# An antibody Fv against a Clostridium DUF3343 domain-containing protein

The starting design is an antibody Fv that sits across a helix and neighbouring loops of its target, a DUF3343 domain-containing protein from Clostridium.

Target sequence: MNYIALFFTHSGAIKYNRFLRGKDIKTETSPIPRKLSSSCGIGVRFYMNENIDEILSEDLEKIYEIKEEDYNLVYQCE

Starting design: VH: QVQLVQSGAEVKKPGASVKVSCKASGYTFTSYSMHWVRQAPGQGLEWMGYIFPRNGSTKYNEKFRGKATMTSDTSASTAYMELSSLRSDDTAVYYCARRLSGSIYLGYWGQGTTVTVSS VL: DIVMTQSPSTLSASVGDRVTITCKASQDIYDILAWYQQKPGKAPKLLISDATTLQSGVPSRFSGSGSGTEFTLTISSLQPDDFATYFCQQVFDTPYTFGQGTKLEIK

In silico complex, binder last:
């Protein structure tokens, strides 16, 4: 499944990207899609077959699952 | 409002263990890592690690791996740090800390717990 | 580990002085750096985030600058309340290391 993570700050995006890379998960940083909004305009895209609970951290604002051109919210920091 | 209230001071003998608690209130406990920072008398600050209560994942400063064990109890909104096989150089103030909302920086701190190890 | 080196370790100054404390990172940390103030017997207080952003409630005489590997904390006109120990911390990569601290003492 393909995901995009969104962040409160640019610094959070940098940290989370390094966090996923440390777990051998390939990532791409990109501007967030126009359909989405967040506190920071940079997202981190990644692919994962496993339960995402193990990659959740305090740096995250939201995670969406990407299906074609649709986005399904799967995590939000409360 | 966010509050972090730590357990009281401890005096221990070498070889003992101690478990410091940090009770959190005023926020969703599972959404934020709890960080632990130590300060030996007259010394600087040392980051020890964190626990993310949502999934129980931890990250340790390697200096403290095997010495410190970080756990949490989500039903009690409380984080714990246990120090094992205490030595005199484990004497320090231990702080729990949480990042500010919308930030990555530690802005909420407990009052500190003094652990004294003496023979 | 990313080593954070502060200078000076101790600084003696008078009320009204302009002081500068520096922090050097052993590698590029972008602007992912905080400055803290700590008074005896108290927890650290966050002053500056992202190298330059002044926290709410912190007097405007405090300022931060720098990026990459070199950072400064400046107090433009020292007040009696500013005599304390100051720490930088990088939050770029674990372990999130602090500088060794700068004790600012009254001359």
């Amino acid at each position: 499944m393909n995901y995009i993570a969104l962040f409160f700050t640019h610094s959070g995006a940098i940290k989370y990207n390094r966090f996923l890379r440390g777990k051998d998960i390939k990532t791409e940083t990109s501007p967030i899609p126009r359909k989405l909004s967040s506190s920071c305009g940079i997202g981190v895209r990644f692919y994962m077959n496993e339960n995402i609970d193990e990659i959740l951290s305090e740096d995250l604002e939201k995670i969406y699952e990407i299906k074609e051109e649709d986005y399904n919210l799967v995590y939000q920091c409360e | 409002q966010v509050q972090l209230v730590q357990s009281g001071a401890e005096v221990k003998k070498p070889g003992a263990s101690v478990k410091v608690s940090c009770k959190a209130s005023g926020y969703t406990f599972t959404s934020y890592s709890m960080h632990w920072v130590r300060q030996a008398p007259g010394q600087g600050l040392e980051w020890m690690g964190y626990i993310f209560p949502r999934n129980g994942s931890t990250k340790y400063n390697e200096k403290f791996r095997g010495k410190a064990t970080m756990t949490s109890d989500t039903s009690a909104s409380t984080a714990y740090m246990e120090l094992s096989s205490l030595r005199s150089d484990d004497t320090a103030v231990y702080y729990c800390a949480r990042r500010l909302s919308g930030s990555i920086y530690l802005g909420y701190w407990g009052q500190g717990t003094t652990v004294t190890v003496s023979s | 580990d990313i080593v954070m080196t502060q200078s000076p370790s101790t600084l003696s100054a008078s009320v009204g002085d302009r002081v500068t404390i520096t922090c050097k990172a052993s590698q590029d940390i972008y602007d992912i750096l905080a400055w803290y103030q700590q008074k005896p017997g108290k927890a650290p207080k966050l002053l500056i985030s992202d190298a330059t952003t002044l926290q709410s409630g912190v007097p405007s005489r405090f300022s931060g600058s720098g990026s990459g590997t070199e950072f400064t904390l400046t107090i433009s006109s020292l007040q009696p309340d500013d005599f304390a120990t100051y720490f930088c911390q990088q939050v770029f990569d674990t372990p999130y290391t602090f500088g060794q601290g700068t004790k600012l003492e009254i001359k």

All structures and binding outcomes here are computer predictions, not measurements. Residues are numbered sequentially along each chain, without an antibody numbering scheme.

Heavy-chain Ser33, His35 and Arg99 surround target Glu58 with polar contacts, while heavy-chain Phe52 lies along target Leu56, Ser57 and Glu58. The light chain covers the target helix at Ser11, Ile14, Lys15 and Arg18, joined there by heavy-chain Ile104. Each variant is compared with the parent sequence, meaning the best design up to that point.

1. Heavy-chain p.Ser33Ala + p.Gly102Thr replaces a serine that rests against target Glu58, bonding to it through the backbone, and a glycine that grazes target Phe8 and Thr9. With this pair, the binder may well bind more avidly, the prediction suggests, and both replacements are carried forward. Ala33 keeps the hydrogen bond, which needs no hydroxyl, and Thr102 packs against target Phe8. Light-chain contacts with the helix also rearrange, and neither replacement can be credited alone.

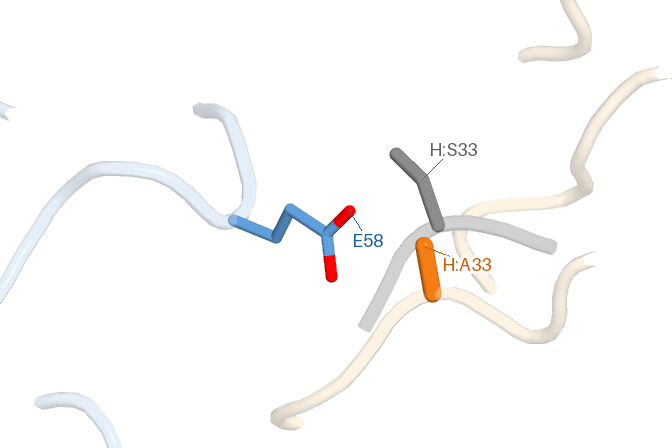
Heavy-chain p.Ser33Ala beside target Glu58, with the old side chain gray, the new one orange and target residues blue. Here and below, any dashes link polar atoms that lie close in one sampled model; the text counts only contacts that most of the models share.

2. Heavy-chain p.Arg54Tyr replaces a CDR-H2 arginine that forms a salt bridge with target Asp53 and leans on target Leu56 and Tyr75. The variant is predicted to associate more readily than the parent sequence, and it is kept. Tyr54 gives up the salt bridge but retains both packing partners. An aromatic ring probably suits this largely nonpolar patch better than a flexible, charged side chain.

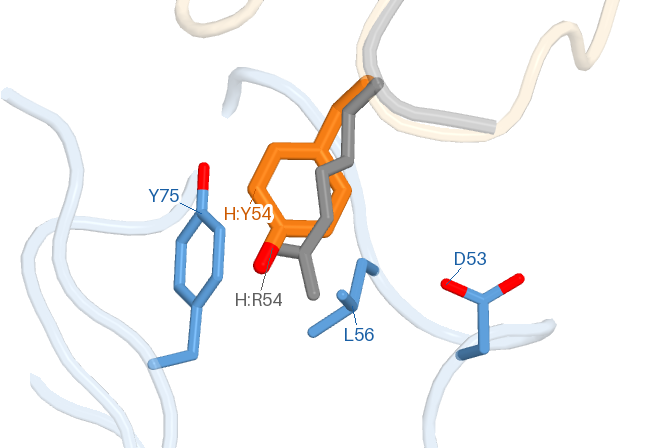
Heavy-chain p.Arg54Tyr with target Asp53, Leu56 and Tyr75.

3. Heavy-chain p.Phe52Tyr + p.Arg99Asn alters the ring covering target Leu56 to Glu58 and the arginine that touches target Phe8 and holds Glu58 by charge and hydrogen bonding. If these replacements are made, the binder is expected to bind far worse. No reliable pose emerges. Losing the positive partner of target Glu58 is a plausible cause, though the added hydroxyl could also matter.

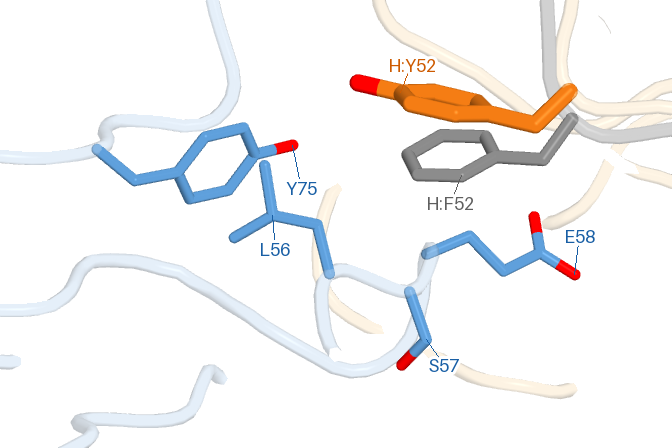
Heavy-chain p.Phe52Tyr, overlaid on the parent pose, with target Leu56, Ser57, Glu58 and Tyr75.

4. Heavy-chain p.Ala33Leu + p.Ile104Val enlarges the residue bonded to target Glu58 and shortens one resting on target Lys15. For this variant, predicted binding deteriorates sharply. Val104 still reaches the lysine, but Leu33 touches the glutamate without the backbone hydrogen bond, and heavy-chain Phe52 loses contact with that glutamate. This suggests crowding by leucine, although the valine is not tested separately.

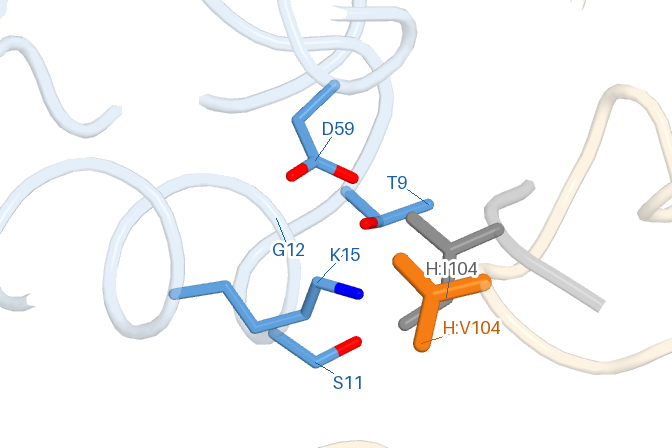
Heavy-chain p.Ile104Val with target Thr9, Ser11, Gly12, Lys15 and Asp59.

5. Heavy-chain p.Ser31Asp + p.Ala33Leu changes the same alanine and a serine that contacts target Cys77 and the backbone of Glu78. With these replacements, the modelled binder may well bind far less avidly. Its placement is uncertain. Leucine may again crowd target Glu58, and the aspartate could be repelled by the target's acidic C-terminus.

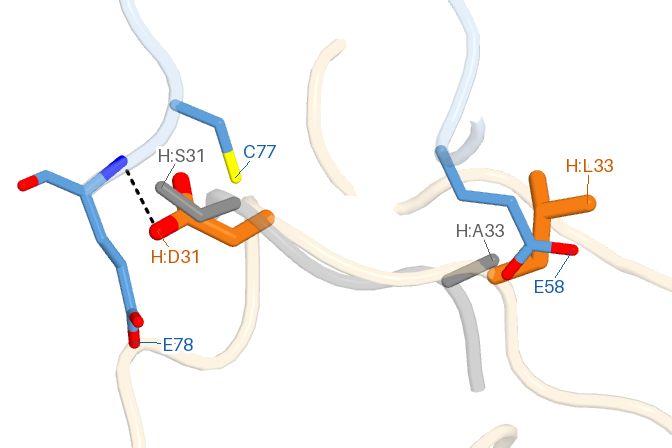
Heavy-chain p.Ser31Asp + p.Ala33Leu with target Glu58, Cys77 and Glu78.

6. Heavy-chain p.His35Phe + light-chain p.Tyr96Asn replaces hydrogen-bond partners of target Glu58 and Lys15, respectively. The variant is computed to associate less readily than the parent sequence. Phe35 merely packs against the glutamate, Asn96 hardly reaches the lysine, and heavy-chain Ala33 loses its backbone bond. Covering a carboxylate while removing its hydrogen-bond donors is a likely cost.

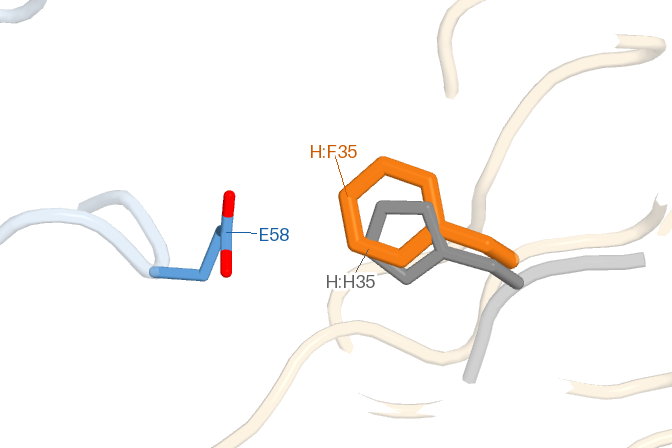
Heavy-chain p.His35Phe beside target Glu58.

7. Heavy-chain p.Ala33Lys + p.His35Tyr changes two residues that hydrogen-bond to target Glu58. If both replacements are made, the binder is predicted to bind far worse. The complex cannot be modelled with confidence. Lysine complements glutamate in charge, but there may be too little room for these larger side chains.

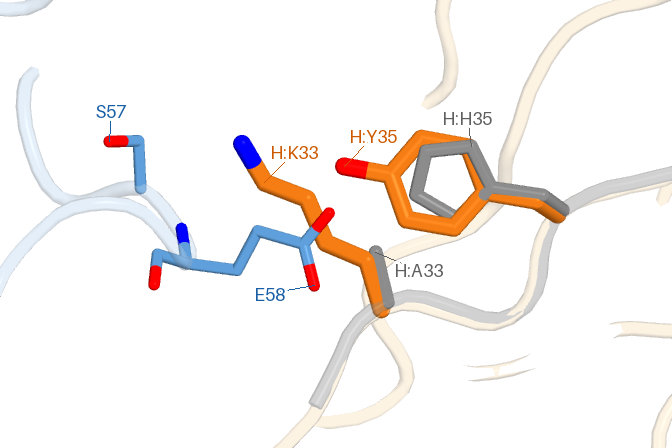
Heavy-chain p.Ala33Lys + p.His35Tyr, overlaid on the parent pose, with target Ser57 and Glu58.

8. Heavy-chain p.Ile104Trp puts a large ring where isoleucine meets target Lys15. For this variant, computed binding deteriorates greatly. Yet Trp104 hydrogen-bonds to target Thr9 and Ser11 and lies against Ser11, Gly12, Lys15 and Asp59. Meanwhile, light-chain Asp50 loses its bond to target Ser11, and heavy-chain Tyr32 leaves target Cys77. The rigid indole may disturb its neighbours, but the contacts do not fully explain so large a drop.

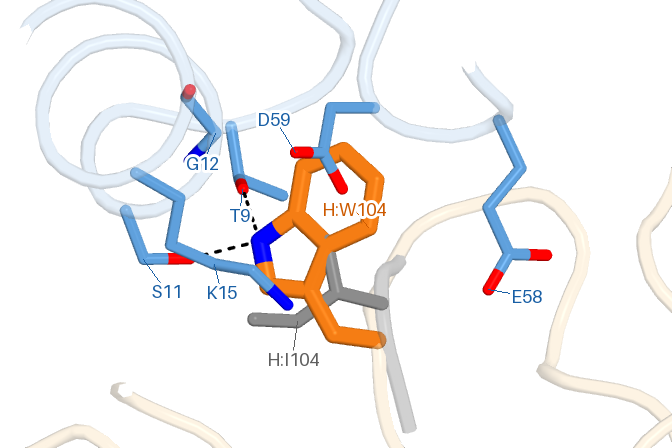
Heavy-chain p.Ile104Trp with target Thr9, Ser11, Gly12, Lys15, Glu58 and Asp59.

9. Light-chain p.Val91Asp changes a CDR-L3 residue whose backbone bonds to target Lys15. With this replacement, the modelled binder may well bind just as before, so valine stays. Asp91 keeps the bond and adds a salt bridge to the lysine. The cost of stripping water from the charges may cancel their attraction.

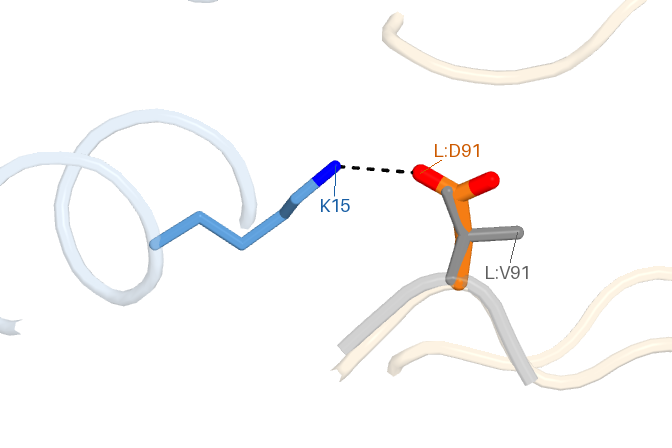
Light-chain p.Val91Asp beside target Lys15.

10. Heavy-chain p.Tyr54Phe removes the hydroxyl from the ring on target Leu56 and Tyr75. The variant is expected to associate about as readily as the parent sequence, which retains tyrosine. Phe54 has the same packing partners, supporting the inference that the ring is what matters here.

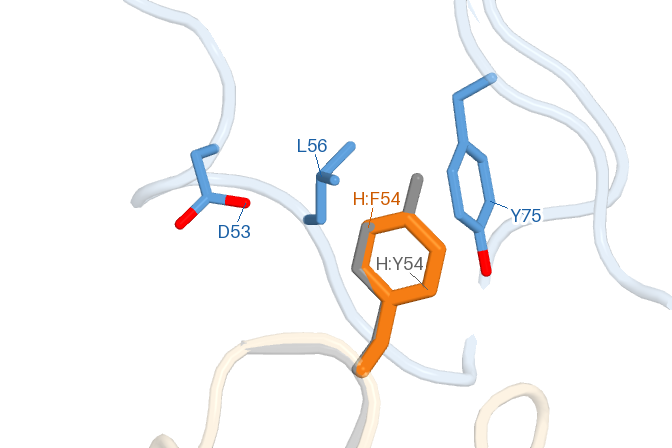
Heavy-chain p.Tyr54Phe with target Asp53, Leu56 and Tyr75.

11. Heavy-chain p.Tyr54Glu + light-chain p.Phe92Asp substitutes acids for two rings, the first on target Leu56 and Tyr75, the second on target Arg18. If these replacements are made, the binder is predicted to bind far worse. There is no trustworthy pose to inspect. Lost aromatic packing at either site could contribute, as could repulsion from target Asp53.

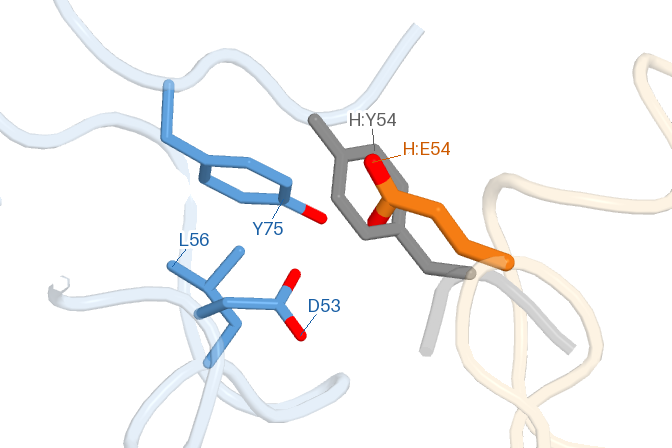
Heavy-chain p.Tyr54Glu, overlaid on the parent pose, with target Asp53, Leu56 and Tyr75.

12. Heavy-chain p.Ala33Gly + heavy-chain p.Ile104Met + light-chain p.Tyr30Ile changes residues touching target Glu58, Lys15 and Ile14, respectively. For this variant, predicted binding improves, and all three replacements enter the parent sequence. Gly33 keeps the backbone bond, Ile30 stays on target Ile14, and Met104 now lies against target Ser11, Gly12 and Asp59. Heavy-chain Asn55 gains a bond to the backbone of target Leu56. Flexible methionine may fit where tryptophan is too bulky, but the gain belongs to the combination.

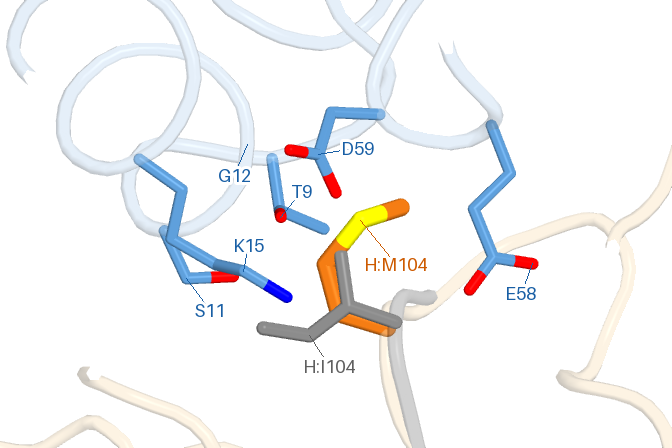
Heavy-chain p.Ile104Met with target Thr9, Ser11, Gly12, Lys15, Glu58 and Asp59.

13. Heavy-chain p.Gly33Arg + p.Ser101Met replaces the glycine bonded to target Glu58 and a serine that only brushes target Phe8. With this pair, the modelled binder may well bind much less avidly. No dependable pose is found. The result again fits a shortage of space at heavy-chain position 33, though the methionine's share is unknown.

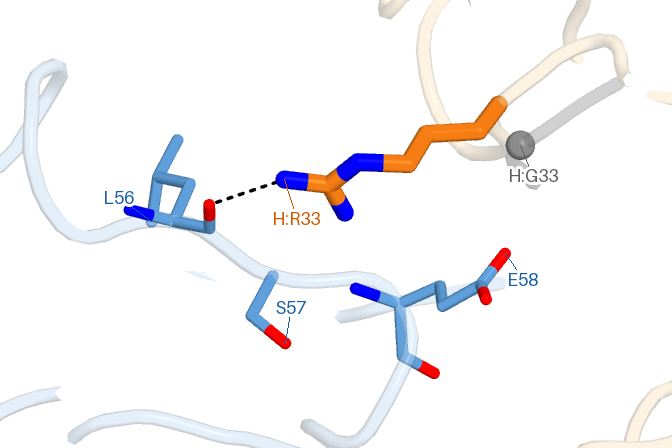
Heavy-chain p.Gly33Arg with target Leu56, Ser57 and Glu58.

14. Heavy-chain p.Thr102Gly + light-chain p.Ile30Asp removes a threonine that now only skims target Phe8 and Thr9, and an isoleucine resting on target Ile14. The variant is predicted to associate far less readily than the parent sequence. Gly102 makes only marginal contact, Asp30 finds no steady partner, and light-chain Asp31 loses its bond to target His10. Lost hydrophobic packing and a looser CDR-H3 are both possible causes.

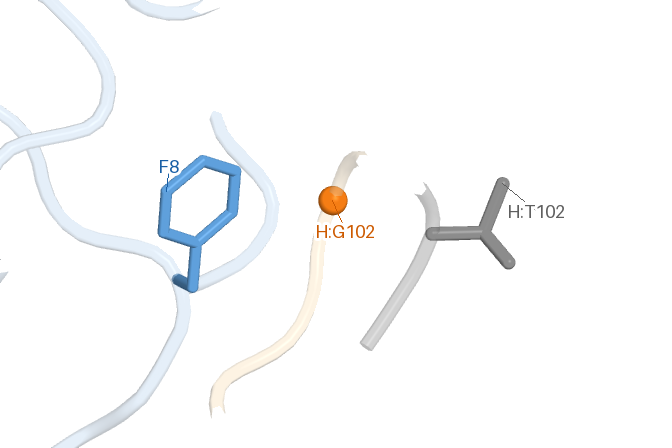
Heavy-chain p.Thr102Gly near target Phe8, with the parent binder overlaid on the variant's pose.

15. Heavy-chain p.Tyr32Asn + light-chain p.Tyr96Glu replaces one tyrosine that contacts target Cys77 and the Glu78 backbone, and another that now scarcely meets target Lys15. If both replacements are made, the binder is expected to bind worse. Asn32 has no lasting contact, while Glu96 forms a salt bridge with the lysine. Heavy-chain Arg99 loses its bond to the target Glu58 backbone, pairs with target Asp59 and approaches the like-charged Lys15. These disruptions probably outweigh the new ion pairs.

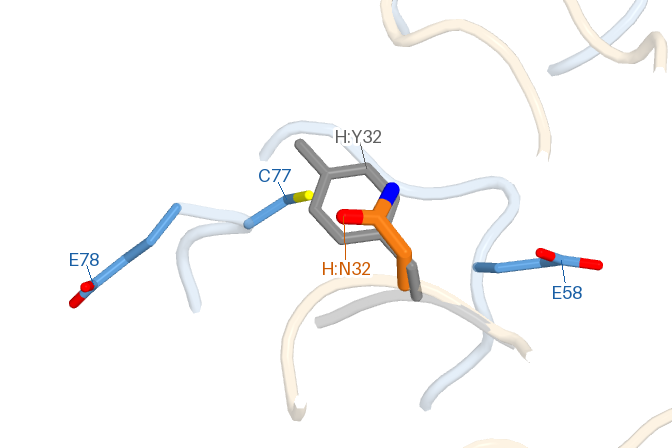
Heavy-chain p.Tyr32Asn with target Glu58, Cys77 and Glu78.

16. Heavy-chain p.Tyr32Leu + heavy-chain p.Gly33His + light-chain p.Phe92Asp changes the partners of the target's C-terminus, Glu58 and Arg18, respectively. For this variant, predicted binding deteriorates severely. The pose is too uncertain to interpret. Crowding by histidine and the loss of either aromatic ring are plausible causes that cannot be separated.

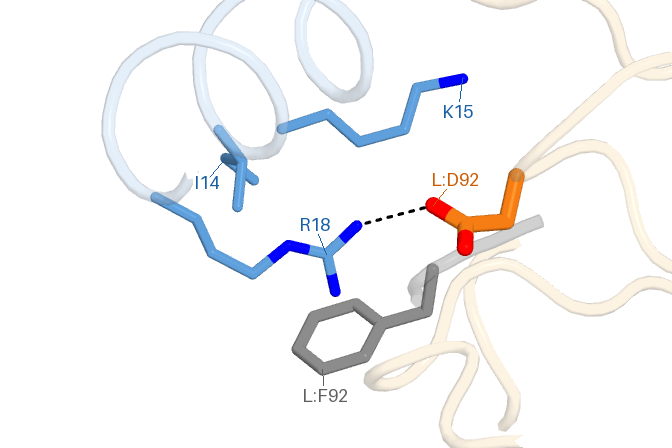
Light-chain p.Phe92Asp with target Ile14, Lys15 and Arg18.

17. Light-chain p.Ile30Lys introduces a positive charge where isoleucine packs against target Ile14. With this replacement, the binder may well bind far less avidly, according to the prediction. Lys30 makes only glancing contact with that residue. Together with the aspartate variant, this single replacement suggests that the site needs a nonpolar surface and tolerates charge poorly.

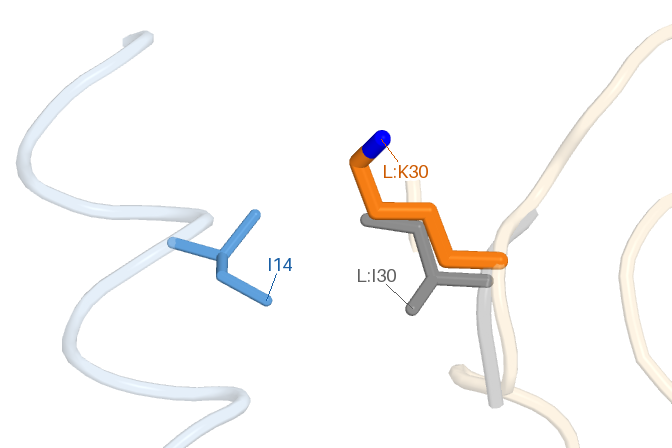
Light-chain p.Ile30Lys beside target Ile14.

The best design overall is variant 12, which has a confidently modelled interface and is predicted to bind far better than the starting design. Relative to the start, it carries heavy-chain p.Ser33Gly + p.Arg54Tyr + p.Gly102Thr + p.Ile104Met and light-chain p.Tyr30Ile.

Final design: VH: QVQLVQSGAEVKKPGASVKVSCKASGYTFTSYGMHWVRQAPGQGLEWMGYIFPYNGSTKYNEKFRGKATMTSDTSASTAYMELSSLRSDDTAVYYCARRLSTSMYLGYWGQGTTVTVSS VL: DIVMTQSPSTLSASVGDRVTITCKASQDIIDILAWYQQKPGKAPKLLISDATTLQSGVPSRFSGSGSGTEFTLTISSLQPDDFATYFCQQVFDTPYTFGQGTKLEIK

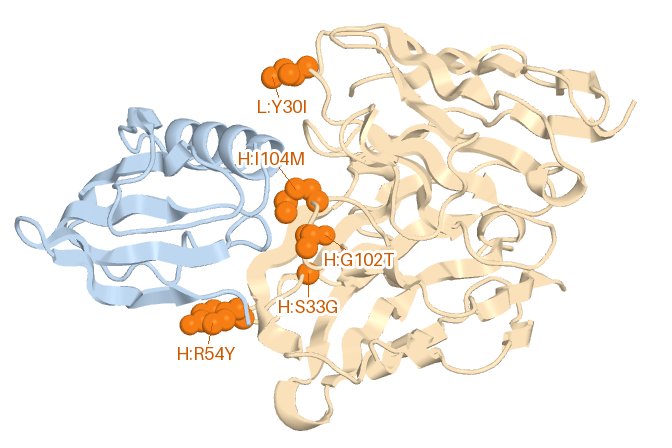
The whole final complex, with the target pale blue, the binder pale orange and side chains that differ from the start as orange spheres.

The predictions favor a binder that holds target Glu58 in a snug polar site. That means glycine or alanine at heavy-chain position 33, leaving its backbone free to bond, with heavy-chain His35, Phe52 and Arg99 retained. They also favor an aromatic ring, tyrosine or phenylalanine, at heavy-chain position 54 against target Leu56 and Tyr75, and keeping heavy-chain Ser31 and Tyr32 at the target's C-terminus.

Along the target helix, the favored design has a nonpolar side chain at light-chain position 30 against target Ile14, light-chain Asp31 and Asp50 bonding to target His10 and Ser11, and light-chain Phe92 and Asp93 on target Arg18. Heavy-chain Thr102 and the flexible Met104 belong to this design too, though each is supported only in combination.

The predictions argue against bulk at heavy-chain position 33, tryptophan at heavy-chain position 104, charge at light-chain position 30, and exchanging interface rings for acids. Added salt bridges bring no predicted gain in these variants, so close fit and intact hydrogen bonds appear to be the better guides.